# Substitutions in a minibinder against a DUF1667 domain-containing protein

The target is a DUF1667 domain-containing protein from Megasphaera.

Target sequence: MSTEEKYLNCINCPMGCKIHVTLNADTIITISGNTCPRGEVYARQEIINPQRMLTTTVRIQGGMLPLLPVVSQSTLPKRLIFDCVKVLQGVQIKAPVKMGDVIVHNILNSGVDIIASRDVKEKST

Starting binder sequence: SENQQLQDEMVEVQQEAEKELEKNKQKTSIKEVVKKGKEKFEKILTKNGLKMPKETIEEIVIHYIIQLIQLIN

A model of the two together, with the target as the first chain:
Amino acid sequence: MSTEEKYLNCINCPMGCKIHVTLNADTIITISGNTCPRGEVYARQEIINPQRMLTTTVRIQGGMLPLLPVVSQSTLPKRLIFDCVKVLQGVQIKAPVKMGDVIVHNILNSGVDIIASRDVKEKST
Amino acid sequence: SENQQLQDEMVEVQQEAEKELEKNKQKTSIKEVVKKGKEKFEKILTKNGLKMPKETIEEIVIHYIIQLIQLIN
Repeated sequence: MSTEEKYLNCINCPMGCKIHVTLNADTIITISGNTCPRGEVYARQEIINPQRMLTTTVRIQGGMLPLLPVVSQSTLPKRLIFDCVKVLQGVQIKAPVKMGDVIVHNILNSGVDIIASRDVKEKST
Repeated sequence: SENQQLQDEMVEVQQEAEKELEKNKQKTSIKEVVKKGKEKFEKILTKNGLKMPKETIEEIVIHYIIQLIQLIN
């Protein structure tokens, strides 16, 4: 019998329960330590399809910064994060840019936009 | 270009840190990987720092550190 164990901290309830999950070959066997149903739902989601915010940079031409900080508009599947980073390595934009400007629409057909996380003004001599 | 080389180096450090965390998830010192990554990000940006204030360097580093923290969790 081969089992894998994972420990999660639930963020959906004020208790902040420490959740213990056991798995066999990616199949959830047990979930324990949650005090409310939302803890179990959170644990299942985190195991099956972890979601993360993306933060990184894109190249910006003529700006006060050489790299523009960007963030995803909402969470993305964790397994897509580095594929998205690779796409963004191929992107270059021109200053000025305002926070919230869409840099890449619907990245990798995820339904999620990548937006500027701060202003970058045009560099002046 | 200079900005492309800078970005490529930053992303390479990010990817190396992610691979290290994935390799030994339960046994890896998460704090040590984040600390090591921060030092590498700062070194890369400092090599180009003649063009950037220290505060600007720190702002860029924070975005990569936040991503590393996201990947750990």

All structures and effects on binding are computed, and none has been tested experimentally.

## Candidate 1: E59D/Q67M

On binder helix 3, E59 forms a salt bridge with target R118, while Q67 lies against target L54 and T55 and hydrogen-bonds to the T55 backbone. The net prediction for E59D/Q67M is poorer binding, so the starting design remains the incumbent.

D59 keeps the salt bridge. M67 adds contacts with target I81, F82 and V85 but loses the side-chain hydrogen bond. The added nonpolar contact apparently fails to offset the shorter acid, the lost bond, or both.

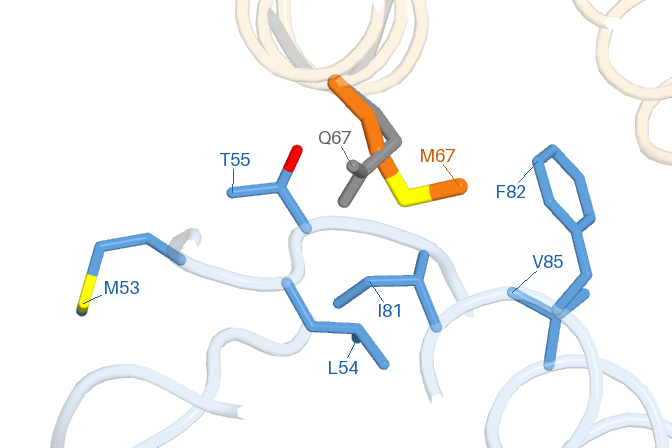
Q67M near target M53, L54, T55, I81, F82 and V85, with the old side chain gray, the new one orange and target residues blue. Dashes in these pictures mark polar contacts in a single prediction; the text counts only contacts that most of the models share.

## Candidate 2: L6D/L71T

Binder L6, on helix 1, touches target P66 and L67, and binder L71, on helix 3, touches target I81 and F82. Predicted engagement of the target by L6D/L71T wanes sharply.

No reliable bound arrangement emerges. Replacing leucines with shorter, more polar residues probably leaves these hydrophobic patches poorly covered, although the two effects cannot be separated.

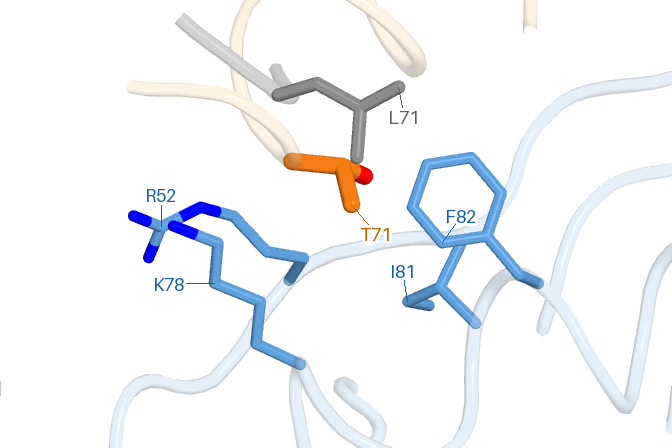
L71T near target R52, K78, I81 and F82.

## Candidate 3: Q7H/Q15L

On binder helix 1, Q7 hydrogen-bonds to the target T57 backbone and touches target R59, L67 and Q89, while Q15 rests on target F82. With Q7H/Q15L, the binder is predicted to bind more tightly, and both substitutions are carried forward.

H7 preserves the glutamine's contacts, adds a hydrogen bond to target T57, and lies against target T57 and V58. L15 reaches target V85 as well as F82. Binder S1, Q14 and K19 gain contacts with target R59, T56 and F82, respectively, while binder V11 leaves target V85. A polar ring plausibly suits the strand and leucine the hydrophobic helix face, but neither is tested alone.

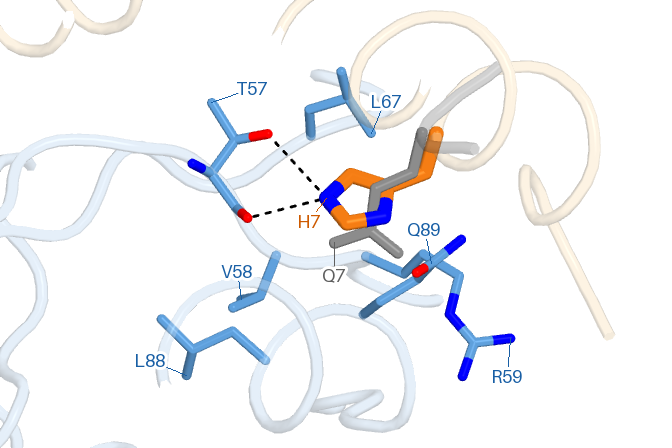
Q7H among target T57, V58, R59, L67, L88 and Q89.

## Candidate 4: E2L/L50R

Binder E2, on helix 1, hydrogen-bonds to the target G62 backbone, and binder loop residue L50 grazes target P66. Under E2L/L50R, computed affinity moves steeply downward.

The variant cannot be placed with confidence. Leucine cannot make the glutamate's hydrogen bond, and arginine may disturb the binder's own packing.

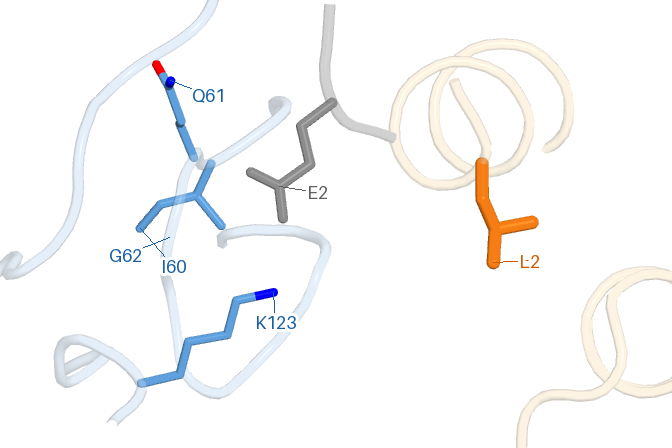
E2L, with the variant overlaid on the earlier design's pose, near target I60, Q61, G62 and K123.

## Candidate 5: T56M/E59N

On binder helix 3, T56 touches target L65 and E59 pairs with target R118. Versus the incumbent, T56M/E59N is predicted to be much the weaker binder.

Its position on the target is uncertain. Neutral asparagine cannot sustain a salt bridge, and methionine may be too large for the threonine's site; either could contribute.

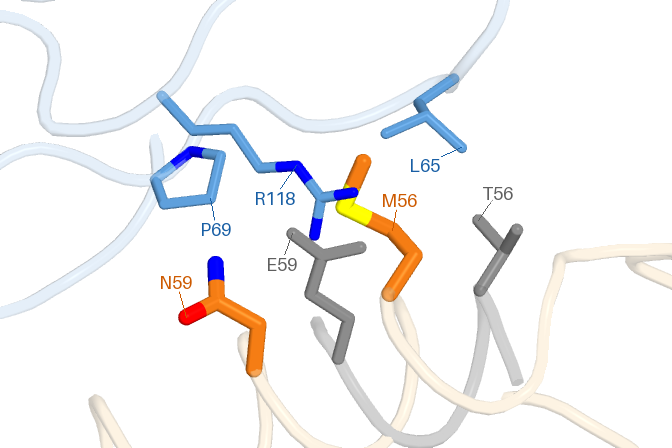
T56M/E59N near target L65, P69 and R118.

## Candidate 6: Q4I/K19G

On binder helix 1, Q4 lies against target R59 and K19 against target F82. With Q4I/K19G, the modeled interaction is severely undermined.

No dependable complex results. Glycine offers F82 no side chain and may destabilize the helix, while isoleucine is probably a poor neighbor for the arginine's charged group.

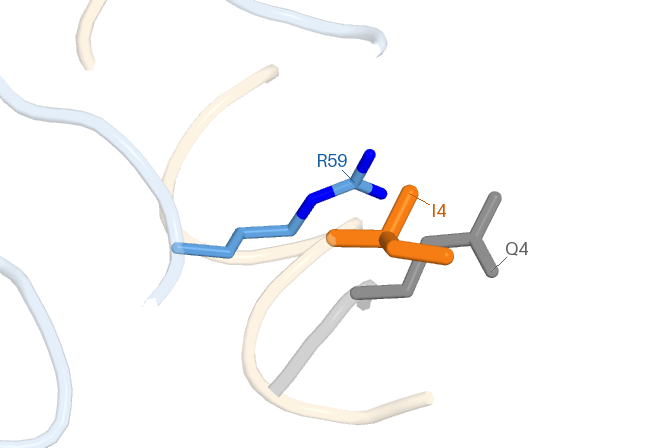
Q4I beside target R59.

## Candidate 7: Q67L/Q70N

On binder helix 3, Q67 and Q70 hydrogen-bond to the target backbone at T55 and M53, respectively. Overall, Q67L/Q70N gives far poorer predicted binding.

No trustworthy contacts can be assigned. Removing one amide and shortening the other's reach may loosen this end of the helix in this particular design, which does not establish that either glutamine is indispensable.

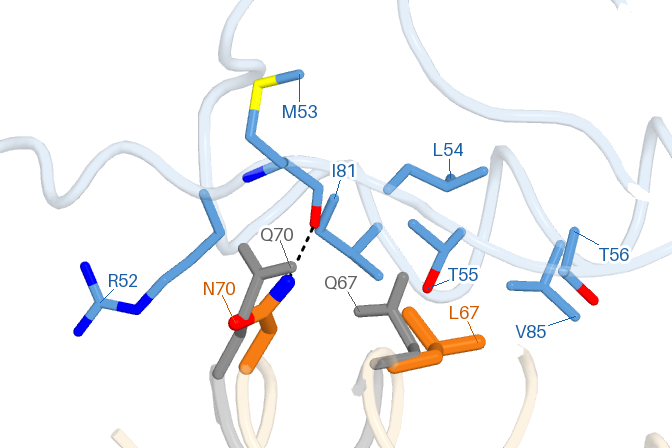
Q67L/Q70N near target R52, M53, L54, T55, T56, I81 and V85.

## Candidate 8: Q26M/Q67I

Binder loop residue Q26 makes marginal contact with target E5, and binder Q67 touches target L54 and bonds to the T55 backbone. Modeled engagement by Q26M/Q67I falls off greatly.

The binding mode is unresolved. The β-branched isoleucine may fit poorly against the target strand, although an effect of methionine on the loop is not excluded.

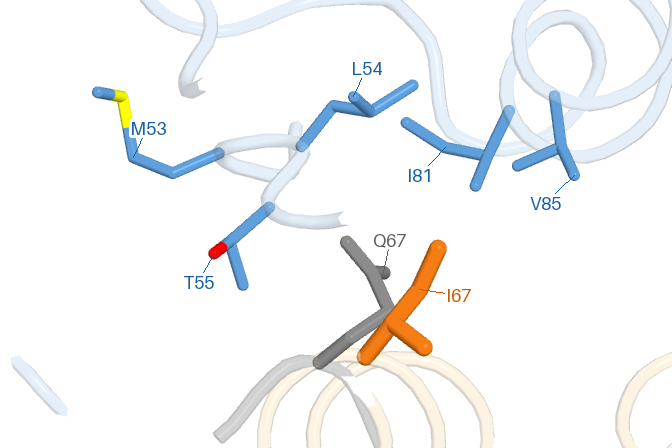
Q67I near target M53, L54, T55, I81 and V85.

## Candidate 9: E18D/Q67Y

Binder E18, on helix 1, only brushes target F82, while binder Q67 sits against target L54 and T55. The E18D/Q67Y variant is expected to bind far more loosely.

It adopts no well-defined position. Tyrosine may crowd the glutamine's site, and aspartate favors helices less than glutamate does.

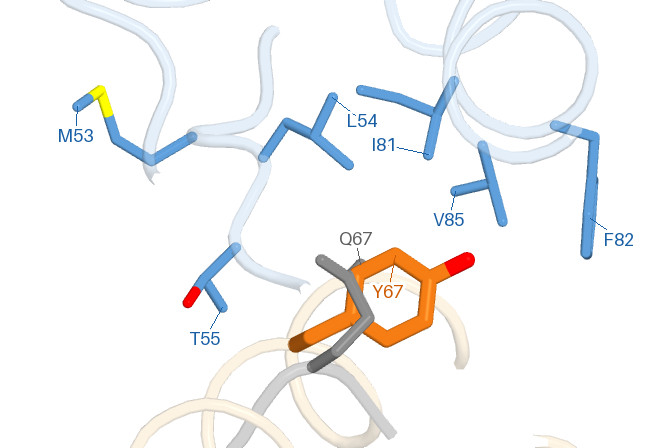
Q67Y near target M53, L54, T55, I81, F82 and V85.

## Candidate 10: E18I/Q70N

Binder E18 lies at the fringe of target F82, and binder Q70 touches target M53 and bonds to its backbone. Under E18I/Q70N, predicted affinity moves upward, and this candidate becomes the incumbent.

I18 settles against target F82. N70 loses the M53 contacts but keeps a backbone hydrogen bond to target R52. Binder E12, Q14 and L15 gain contacts with target Q89, the T55 backbone and K86, respectively, while binder S1, N3 and L6 each lose one. Hydrophobic cover for F82 is a plausible explanation, although E18I is not isolated.

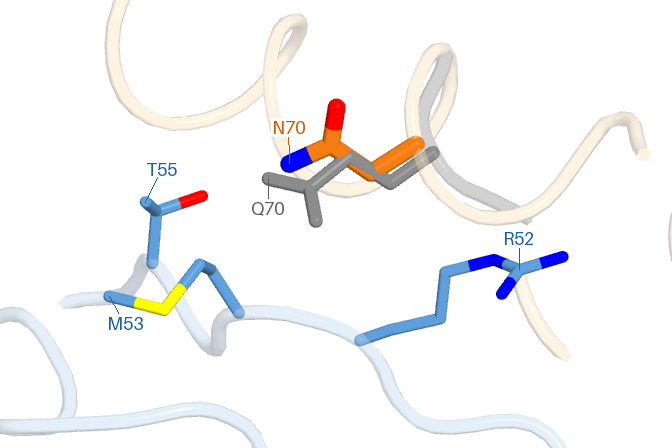
Q70N near target R52, M53 and T55.

## Candidate 11: Q14T/H63Y

Binder Q14, on helix 1, hydrogen-bonds to target T56 and the T55 backbone. Binder H63, on helix 3, bonds to the target backbone at T56 and V70. Against the incumbent, Q14T/H63Y is computed to be a far weaker binder.

T14 has no persistent target contact. Y63 still touches target T55 and P69 but trades the histidine's side-chain bonds for one to target S117. Binder E12 and L15 also lose contacts with the target helix. Losing hydrogen bonds to the strands at both substituted positions is a likely cause.

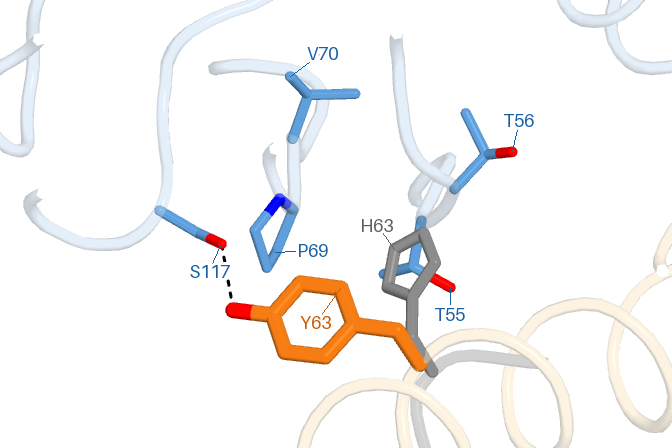
H63Y, with the old binder overlaid on the new pose, near target T55, T56, P69, V70 and S117.

## Candidate 12: K43E/L71M

Binder K43, on helix 2, makes no lasting target contact, whereas binder L71 touches target K78 and I81. K43E/L71M leaves the modeled interaction essentially undisturbed, and the incumbent stays.

E43 remains off the interface, and M71 reproduces the leucine's contacts, including the backbone hydrogen bond to target K78. Another sizable hydrophobic residue seems adequate here.

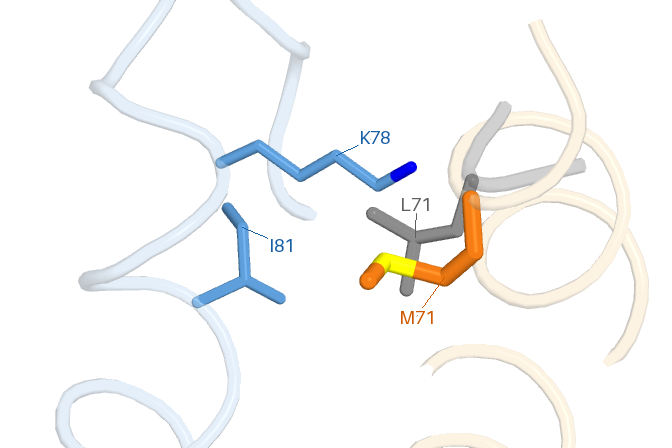
L71M, with the old binder overlaid on the new pose, beside target K78 and I81.

## Candidate 13: N3D/Q67L

Binder N3, on helix 1, touches target P66. Binder Q67 now bonds to the target backbone at M53 and T55 and touches target L54 and I81. On balance, predicted binding is about unaffected by N3D/Q67L, which is not retained.

D3 still touches target P66. Binder L67 keeps the I81 contact and its own backbone bond to target T55, while binder N70 gains a bond to the target M53 backbone. The L67/N70 pairing of candidate 7 is thus tolerated alongside D3 and I18, suggesting that its cost depends on the rest of the interface.

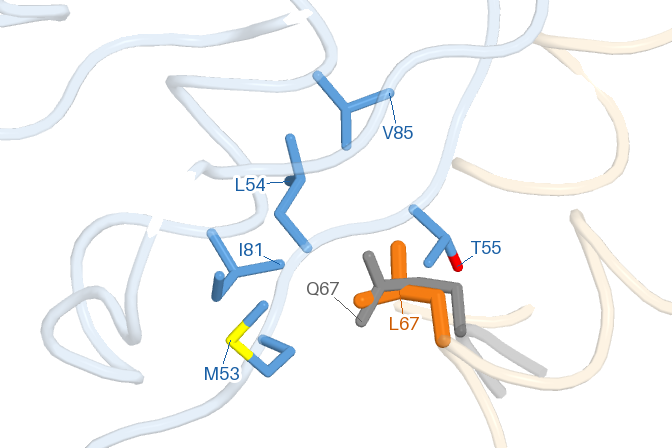
Q67L near target M53, L54, T55, I81 and V85.

## Candidate 14: Q4K/M52I

Binder Q4 hydrogen-bonds to target R59, and binder loop residue M52 touches target L65. Predicted engagement by Q4K/M52I persists nearly unchanged, and the incumbent is kept.

K4 lies against target R59 without the hydrogen bond, and I52 shifts to target P66. The lost bond may matter little, unless the two substitutions offset each other.

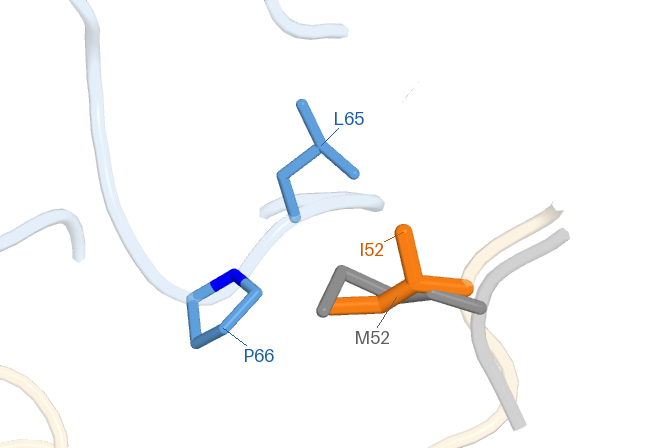
M52I beside target L65 and P66.

## Candidate 15: H63Y/Q67W

The side chains of binder H63 and Q67 bond to the target backbone, the former at T56 and V70, the latter at M53 and T55. With H63Y/Q67W, the binder is predicted to hold the target much more loosely.

No credible placement is found. Two bulky aromatics a helical turn apart probably disrupt the close approach these bonds require.

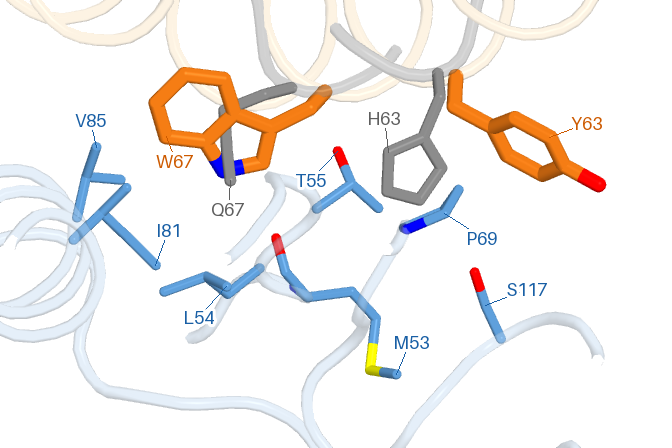
H63Y/Q67W, with the variant overlaid on the earlier design's pose, near target M53, L54, T55, P69, I81, V85 and S117.

## Candidate 16: D8T/E59Y

Binder D8, on helix 1, hydrogen-bonds to target Q89, and binder E59 forms the salt bridge with target R118. Under D8T/E59Y, expected affinity moves downward.

T8 scarcely reaches Q89, and Y59 lies against target P69 and R118 without pairing charges. Binder H63 also loses its bonds to the target backbone at T56 and V70. Aromatic packing apparently does not replace these polar interactions.

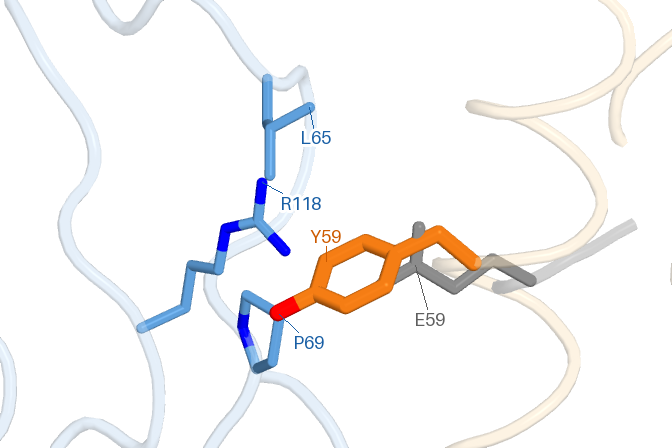
E59Y near target L65, P69 and R118.

## Final design: Q7H/Q15L/E18I/Q70N

Candidate 10 is the best design overall. It is predicted to bind far better than the starting design, and its interface is modeled with confidence.

Final binder sequence: SENQQLHDEMVEVQLEAIKELEKNKQKTSIKEVVKKGKEKFEKILTKNGLKMPKETIEEIVIHYIIQLINLIN

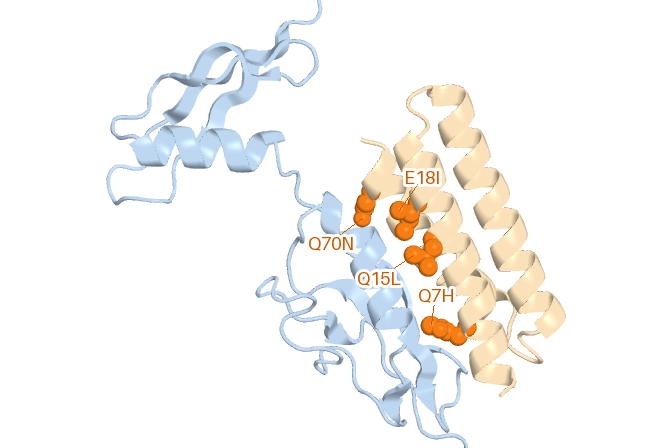
The whole final complex, with the target pale blue, the binder pale orange and side chains that differ from the start as orange spheres.

The predictions favor a binder whose helices 1 and 3 hydrogen-bond to the target's strands and cover the neighboring hydrophobic surfaces. Because all substitutions come in pairs, individual preferences are inferred.

The favored polar residues are binder H7, Q14, H63 and Y64 along target T55 to T57, with binder E59 opposite target R118 and binder D8 and E12 near target Q89. Hydrophobic side chains suit binder positions 15 and 18 over target F82, position 6 by target P66, and position 71 by target I81, where leucine or methionine serves. Binder position 67 is best served by glutamine, with leucine tolerated in one background.

The predictions disfavor variants with tyrosine at binder position 63, aromatics or isoleucine at 67, short polar residues at 6 and 71, glycine at 19, or a replacement for E59. The E2L/L50R result also cautions against assuming that peripheral positions are free to change.